Q: Which surface of the target, a bacterial SnoaL-like domain-containing protein, does this nanobody cover?

A: It covers several strands, one side of a helix, nearby loops and the end of the chain, largely through its CDR3 loop. The structures and all effects on binding are computed, not measured.

Q: Here is the target: MLDAEKRALIERYVRAYNDFNVDAMLATLAPDIRFENYAGEQLTVDSDGIDAFRRLAEQAAAHFRQREQRLLSVSIGPKAALTRVAYRGVLAGPSGDYRSGTVIELEGTTEFTFASGLIAKIVDCS

And here is the starting nanobody: EVQLVESGGGLVQAGDSLRLSCTASGRTSSIYYTAWFRQAPGKEREFVSVISSSNGGTDYADSVRGRFSISADSAKNTVYLQMNSLKPEDTAVYYCAVAPEYIPIGLVKLGIGLHWGQGTQVTVSS

A model of the two together, with the target as the first chain:
């Protein structure tokens, strides 16, 4: 894949995320998509395949009435792309000490690996 | 639907150890994370530690790293927090919490998407 094609695919994924469009997110992914979520160096959740990814994506989306990933930087390498991401979300309901409609902001990184013109692996760190 | 019972709190002296327990009942099969938070008088509730139900991955707040250890006994639906080398600043109500649906770990550490126990008091005298 060309660097421009990798960037375009990441942008489609992020736009779909921001639009709460899980089907459009899945359209950017390989059928055998691998997902990992890290806290620092510790793997905390992983999944294999499009069906498992859909379940995680739908569950994560349900916490928010509005959400946005903003790409702060995109670094494209031969095997992978690394992004720094600003997350912003508006809570759909109360959550612990937070009231409904509270704005939550978080920064993290996402690493994308590509195969056959699609995203084959996503590693989220925050 | 899920109920959490914390136990093991008490009054101890600086340098002592204490072990907290959190036993889950009800719908426990969908739990992704179990976490401990604490709240000192007049302060916000803060993250202490988390363990993943899927792979046992853990994380800790910097203030407790190296002194506290989180572990799980899945046969008993119980998560433990071993607290060693206790300090007066560890005095707080300690809350067990679970993530019954997936949410990214960075949001869990902010206290989002959690079902909470009632808390247990830990008091560390100098």
């Amino acid at each position: 894949m060309l660097d421009a094609e990798k960037r375009a695919l990441i942008e489609r994924y992020v736009r779909a995320y921001n639009d709460f469009n899980v089907d459009a997110m899945l359209a950017t992914l390989a059928p055998d998509i691998r997902f990992e979520n890290y806290a620092g160096e510790q793997l905390t959740v992983d999944s294999d395949g499009i069906d498992a990814f859909r379940r995680l994506a739908e569950q994560a989306a349900a916490h928010f009435r509005q959400r946005e990933q903003r790409l702060l930087s995109v670094s494209i390498g031969p095997k992978a792309a690394l992004t720094r991401v600003a997350y912003r979300g508006v809570l759909a309901g109360p959550s612990g000490d937070y009231r409904s409609g509270t704005v939550i902001e978080l920064e993290g990184t996402t690493e994308f690996t590509f195969a056959s013109g699609l995203i084959a692996k996503i590693v989220d760190c925050s | 639907e899920v109920q959490l019972v914390e136990s093991g709190g008490g009054l101890v002296q600086a340098g002592d150890s204490l072990r907290l327990s959190c036993t889950a009942s009800g719908r426990t099969s969908s739990i992704y994370y179990t976490a401990w938070f604490r709240q000192a008088p007049g302060k916000e509730r803060e993250f202490v530690s988390v363990i993943s139900s899927s792979n046992g991955g853990t994380d800790y707040a910097d203030s407790v790293r190296g002194r506290f250890s989180i572990s799980a006994d899945s046969a008993k639906n119980t998560v433990y927090l071993q607290m060693n080398s206790l300090k007066p600043e560890d005095t707080a109500v300690y809350y067990c919490a679970v993530a019954p649906e997936y949410i990214p770990i960075g949001l869990v550490k902010l206290g989002i998407g959690l079902h909470w126990g009632q808390g247990t008091q830990v008091t560390v005298s100098s």

Numbering runs sequentially along each chain, without an antibody scheme. Mutations are always in the binder, and each round builds on the running best. What does p.Tyr33Pro in CDR1 do?

A: It ranks far worse. The binder's Tyr33 hydrogen-bonds to the target's Thr44 and lies against Thr44 and Val45 on a strand. With proline, the complex cannot be placed reliably. Proline has neither the reach nor the hydroxyl of tyrosine, which may explain the loss.

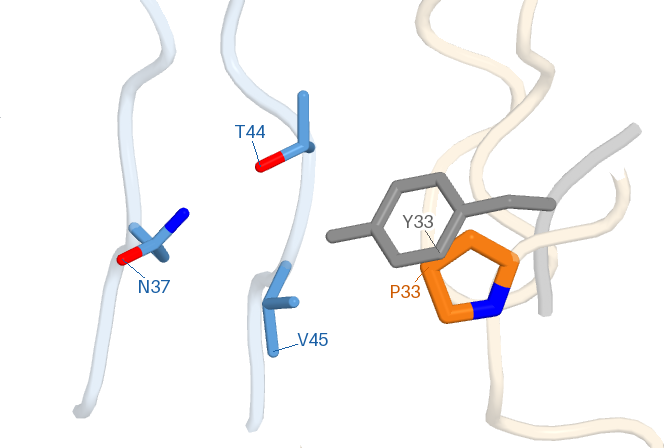
The site of p.Tyr33Pro beside target Asn37, Thr44 and Val45, with the old side chain gray, the new one orange and target residues blue. These views use one predicted model apiece and draw its polar contacts as dashes; the text counts only contacts that most of the models share.

Q: What about p.Ile105Met in CDR3?

A: The modelled interface deteriorates sharply. The binder's Ile105 rests on the target's Asn37 and Ala39, and its backbone hydrogen-bonds to Asn37. Methionine yields no dependable binding arrangement. It is also hydrophobic, but longer and more flexible, so shape probably matters here.

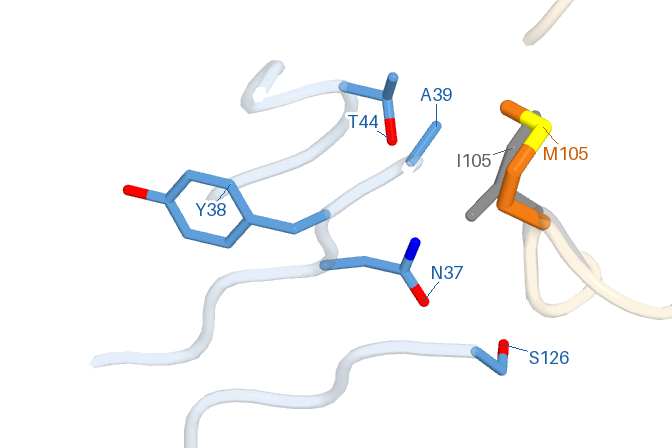
The site of p.Ile105Met with target Asn37, Tyr38, Ala39, Thr44 and Ser126.

Q: How does p.Gly113Tyr, further along CDR3, fare?

A: The calculation strongly disfavors it. The binder's Gly113 makes a backbone hydrogen bond to Ser95 in a target loop, while the tyrosine variant has no clear position on the target. A large ring may obstruct that close approach.

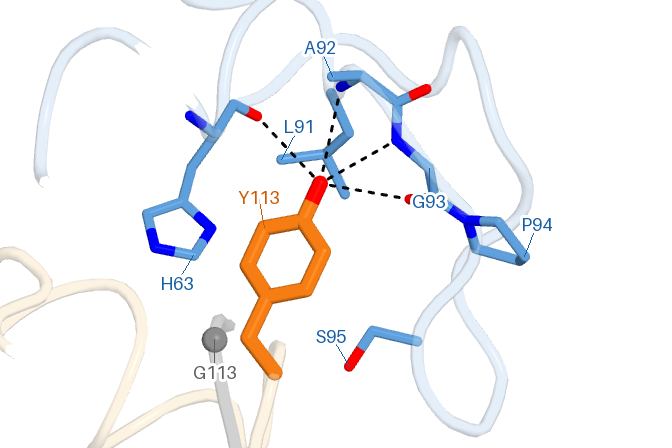
The site of p.Gly113Tyr near target His63, Leu91 and the stretch through Ser95.

Q: And its neighbor, with p.Ile112Val?

A: That ranks better and becomes the running best. Valine keeps isoleucine's contacts with the target's Tyr98 and Ile104, and the binder's Leu110 now also meets the target's Leu106. Trimming one carbon may let the loop settle more closely onto this hydrophobic patch.

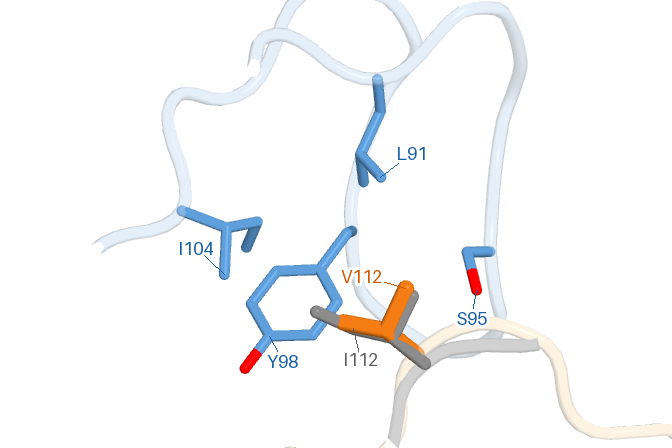
The site of p.Ile112Val with target Leu91, Ser95, Tyr98 and Ile104.

Q: The next round combines p.Ser53Ala and p.Ser54Arg in CDR2 with p.Glu101Thr and p.Ile103Val in CDR3. What happens?

A: The modelled interface improves, and all four are carried forward. Binder position 53 has no lasting target contact before or after. Arg54 gives up serine's hydrogen bond to the backbone of the target's Thr44 and only grazes Thr44 and Val45. Thr101 and Val103 keep their predecessors' contacts with the target's helix, at Gln59 and His63 respectively.

Elsewhere, the binder's Pro104 gains contact with the target's Ala60, and its Lys109 hydrogen-bonds to the backbone of the target's Ser126. Smaller side chains may seat CDR3 better, but no single mutation can be credited.

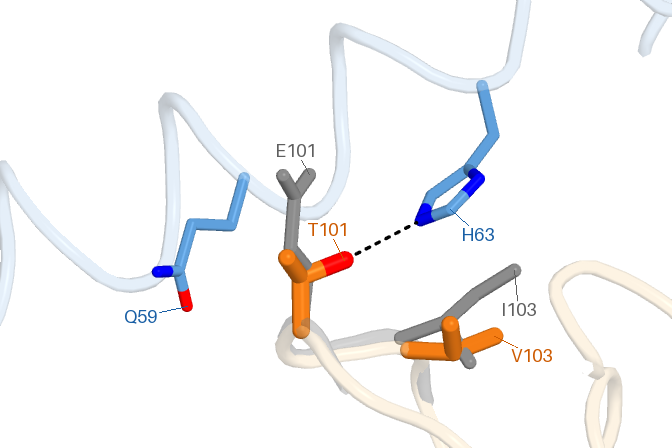
The sites of p.Glu101Thr and p.Ile103Val beside target Gln59 and His63.

Q: What follows from p.Gly106Asn in CDR3?

A: It is predicted to weaken binding greatly. The binder's Gly106 has a backbone hydrogen bond to the target's terminal Ser126, whereas asparagine merely leans on that residue. The binder also loses Lys109's bond to Ser126, Asn55's contact with target Leu43, and the salt bridge from framework Arg45 to target Asp97. Such scattered losses suggest that adding a side chain shifts the whole binder.

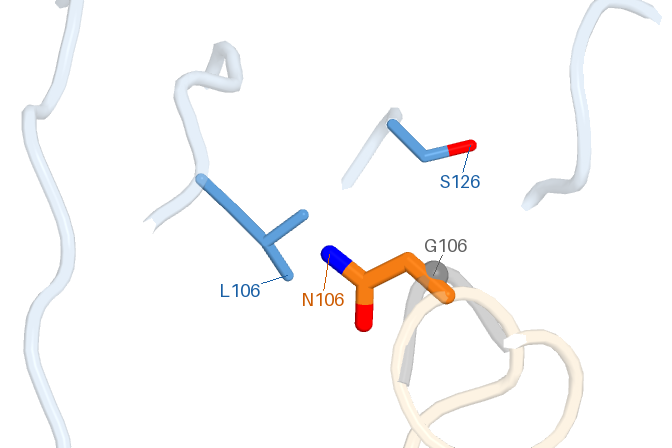
The site of p.Gly106Asn with target Leu106 and Ser126.

Q: Suppose p.Tyr32Asp, p.Tyr33Phe, p.Asp59Leu and p.Thr101Val come together, across all three CDRs.

A: The combination ranks far worse. In the running best, the binder's Tyr32 touches the target's Val45 and Leu56 and hydrogen-bonds to Gln59, while Tyr33 bonds to Thr44. The binder's Asp59 and Thr101 touch target Ala39 and Gln59 respectively. The variant's placement is too uncertain to read new contacts. Losing one aromatic ring and both tyrosine hydroxyls could be costly, but the four effects cannot be separated.

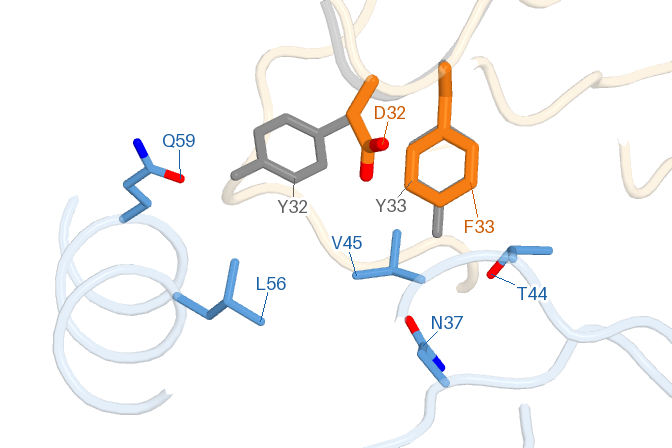
The sites of p.Tyr33Phe and p.Tyr32Asp, overlaid on the earlier design's pose, with target Asn37, Thr44, Val45, Leu56 and Gln59.

Q: Back at binder position 105, what does p.Ile105Phe give?

A: A large deterioration of the modelled interface. Phenylalanine retains the backbone bond to the target's Asn37 and the contact with Ala39, but its packing moves from Asn37 to Thr44. The binder's Lys109 also loses its bond to target Ser126. Taken with methionine, this suggests that the site suits isoleucine's compact, branched shape.

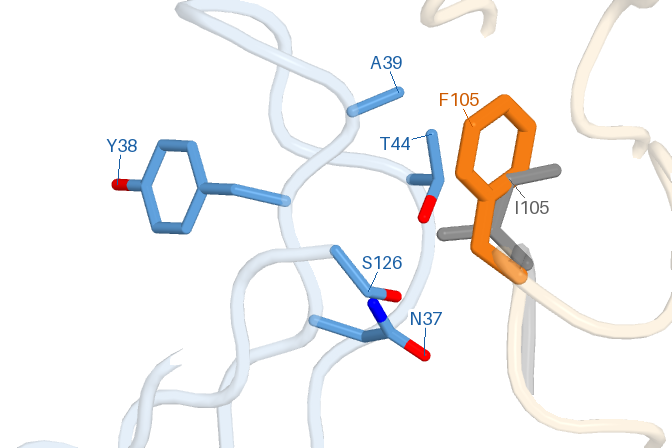
The site of p.Ile105Phe with target Asn37, Tyr38, Ala39, Thr44 and Ser126.

Q: And p.Pro104Gly, just before it in CDR3?

A: The calculation favors it, so it joins the running best. The binder's proline sits against the target's Ala60, whereas glycine only brushes Asn37, and Lys109's bond to target Ser126 disappears. In exchange, the binder's Tyr33 gains a hydrogen bond to target Asn37, and its Tyr102 forms a backbone-to-backbone bond with target Ala60. A more flexible loop may let these tyrosines sit better.

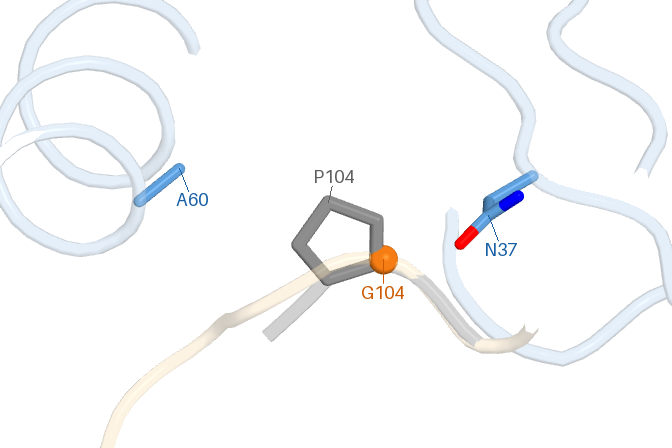
The site of p.Pro104Gly with target Asn37 and Ala60.

Q: How about p.Asp59Thr in CDR2 with p.Thr101Arg, p.Tyr102Gly and p.Leu110Phe in CDR3?

A: Together they are strongly disfavored, and no credible complex emerges. In the running best, the binder's Tyr102 spans the target's strands and helix, touching Phe35, Val45, Leu56, Gln59 and Ala60 and hydrogen-bonding to Asn37. Glycine removes that entire side chain, a plausible cause. However, the round also alters binder residues that meet the target's Ala39 (Asp59), Gln59 and His63 (Thr101), and Tyr98 and Leu106 (Leu110), so the blame cannot be assigned.

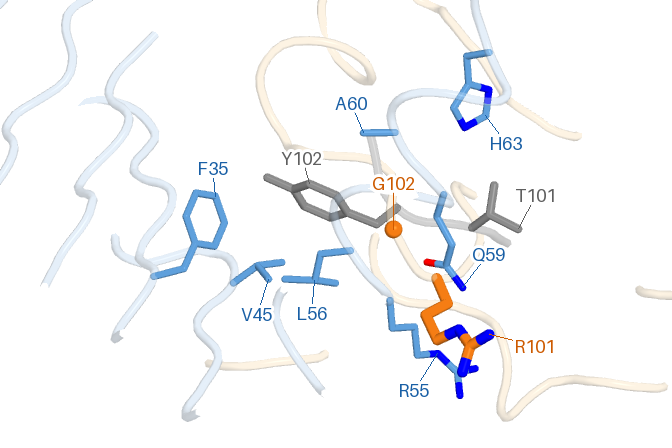
The sites of p.Tyr102Gly and p.Thr101Arg, overlaid on the earlier design's pose, with target Phe35, Val45, Arg55, Leu56, Gln59, Ala60 and His63.

Q: What does p.Leu110Tyr do alone?

A: Predicted binding becomes much weaker. The binder's Leu110 nestles against the target's Leu106 and makes a backbone hydrogen bond to Tyr98. Tyrosine leaves the docking unresolved. An aromatic ring may be too bulky here, which would also fit the previous round's phenylalanine.

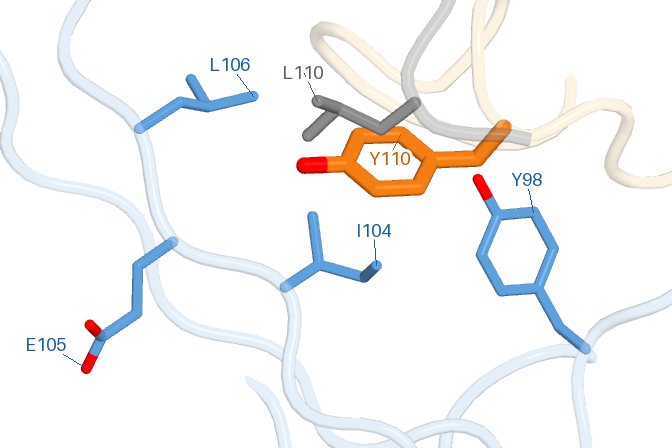
The site of p.Leu110Tyr with target Tyr98, Ile104, Glu105 and Leu106.

Q: Returning to CDR1, what comes of p.Tyr33Asn?

A: It ranks far below the running best. The binder's Tyr33 now hydrogen-bonds to both Asn37 and Thr44 of the target while covering Thr44 and Val45. With asparagine, no trustworthy arrangement is found. Its amide can form hydrogen bonds, but is probably too short to replace the ring and hydroxyl.

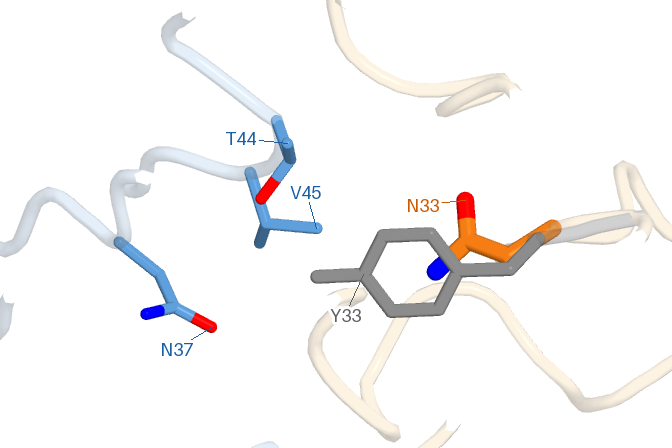
The site of p.Tyr33Asn, overlaid on the earlier design's pose, with target Asn37, Thr44 and Val45.

Q: And p.Tyr102Leu in CDR3?

A: The modelled interface deteriorates badly. Besides its broad packing and its bond to target Asn37, the binder's Tyr102 makes backbone hydrogen bonds to the target's Gln59, Ala60 and His63. The leucine variant has no well-defined placement. Like glycine, leucine lacks the flat ring and polar tip that seem to tie the helix and strand contacts together.

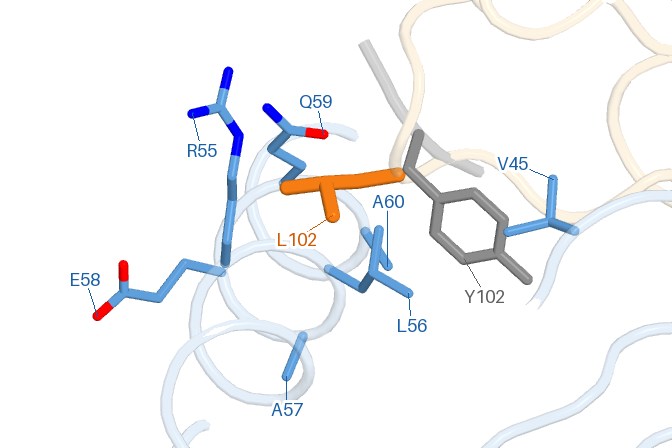
The site of p.Tyr102Leu, overlaid on the earlier design's pose, with target Val45 and the stretch from Arg55 to Ala60.

Q: What is the result of p.Tyr33Val?

A: The calculation disfavors it heavily, and the binder's position becomes uncertain. Valine's side chain cannot reproduce tyrosine's hydrogen bonds to the target's Asn37 and Thr44, and offers less surface to Val45. Every replacement tried here lacks the ring, the hydroxyl or both, suggesting that the pairing matters, although phenylalanine appears only alongside other mutations.

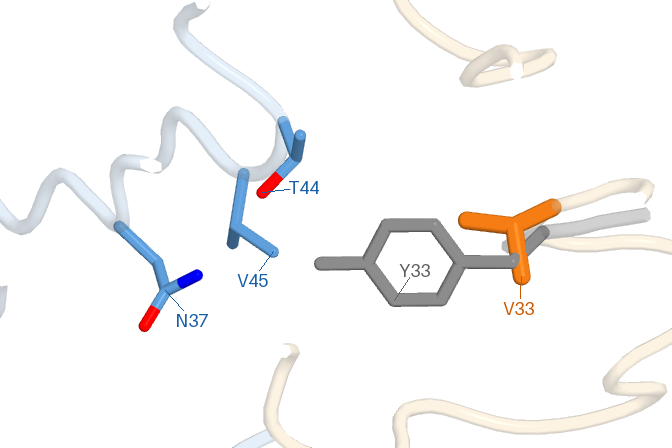
The site of p.Tyr33Val with target Asn37, Thr44 and Val45.

Q: How does p.Gly111Tyr in CDR3 compare?

A: It ranks far worse, with no convincing fit to the target. The binder's Gly111, like its Gly113, makes a backbone hydrogen bond to the target's Ser95. Tyrosine may crowd this stretch or prevent a bend that glycine allows.

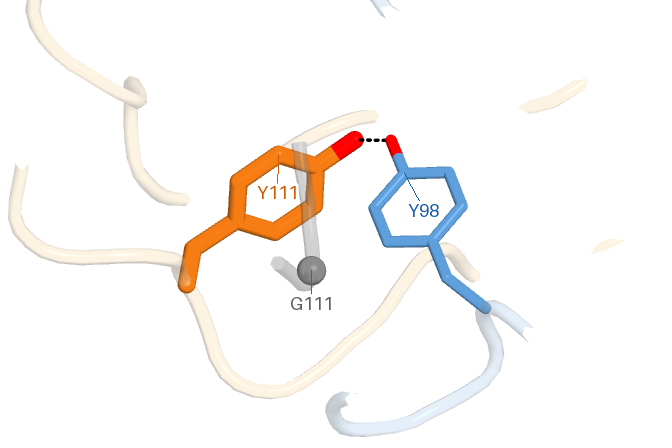
The site of p.Gly111Tyr beside target Tyr98.

Q: Which design is best overall?

A: The one carrying p.Ser53Ala, p.Ser54Arg, p.Glu101Thr, p.Ile103Val, p.Pro104Gly and p.Ile112Val. It ranks far better than the start, and its interface is confidently predicted.

Its sequence is: EVQLVESGGGLVQAGDSLRLSCTASGRTSSIYYTAWFRQAPGKEREFVSVISARNGGTDYADSVRGRFSISADSAKNTVYLQMNSLKPEDTAVYYCAVAPTYVGIGLVKLGVGLHWGQGTQVTVSS

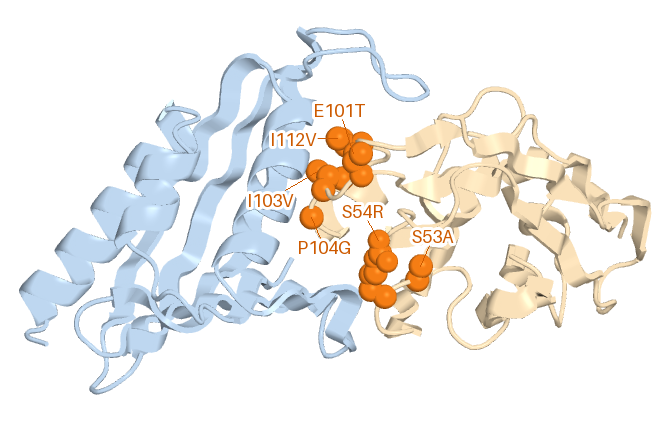
The whole final complex, with the target pale blue, the binder pale orange and side chains that differ from the start as orange spheres.

Q: So what does this target want from a binder?

A: The predictions favor two tyrosine anchors: binder Tyr33 against the target's Asn37, Thr44 and Val45, and binder Tyr102 between its strands and helix. They favor aliphatic side chains of the right size, with Ile105 over target Asn37 and Ala39, Leu110 against target Leu106, and Val112 against target Leu91, Tyr98 and Ile104. Glycine is preferred at binder position 104, and at 106, 111 and 113, where the backbone bonds to the target's Ser126 or Ser95. Thr101 and Val103 suit the helix, though they are supported only as part of a group.

The predictions argue against shrinking either anchor, exchanging Ile105 for a longer or bulkier residue, putting an aromatic ring at binder position 110, or adding large side chains where CDR3 meets the target through a glycine backbone.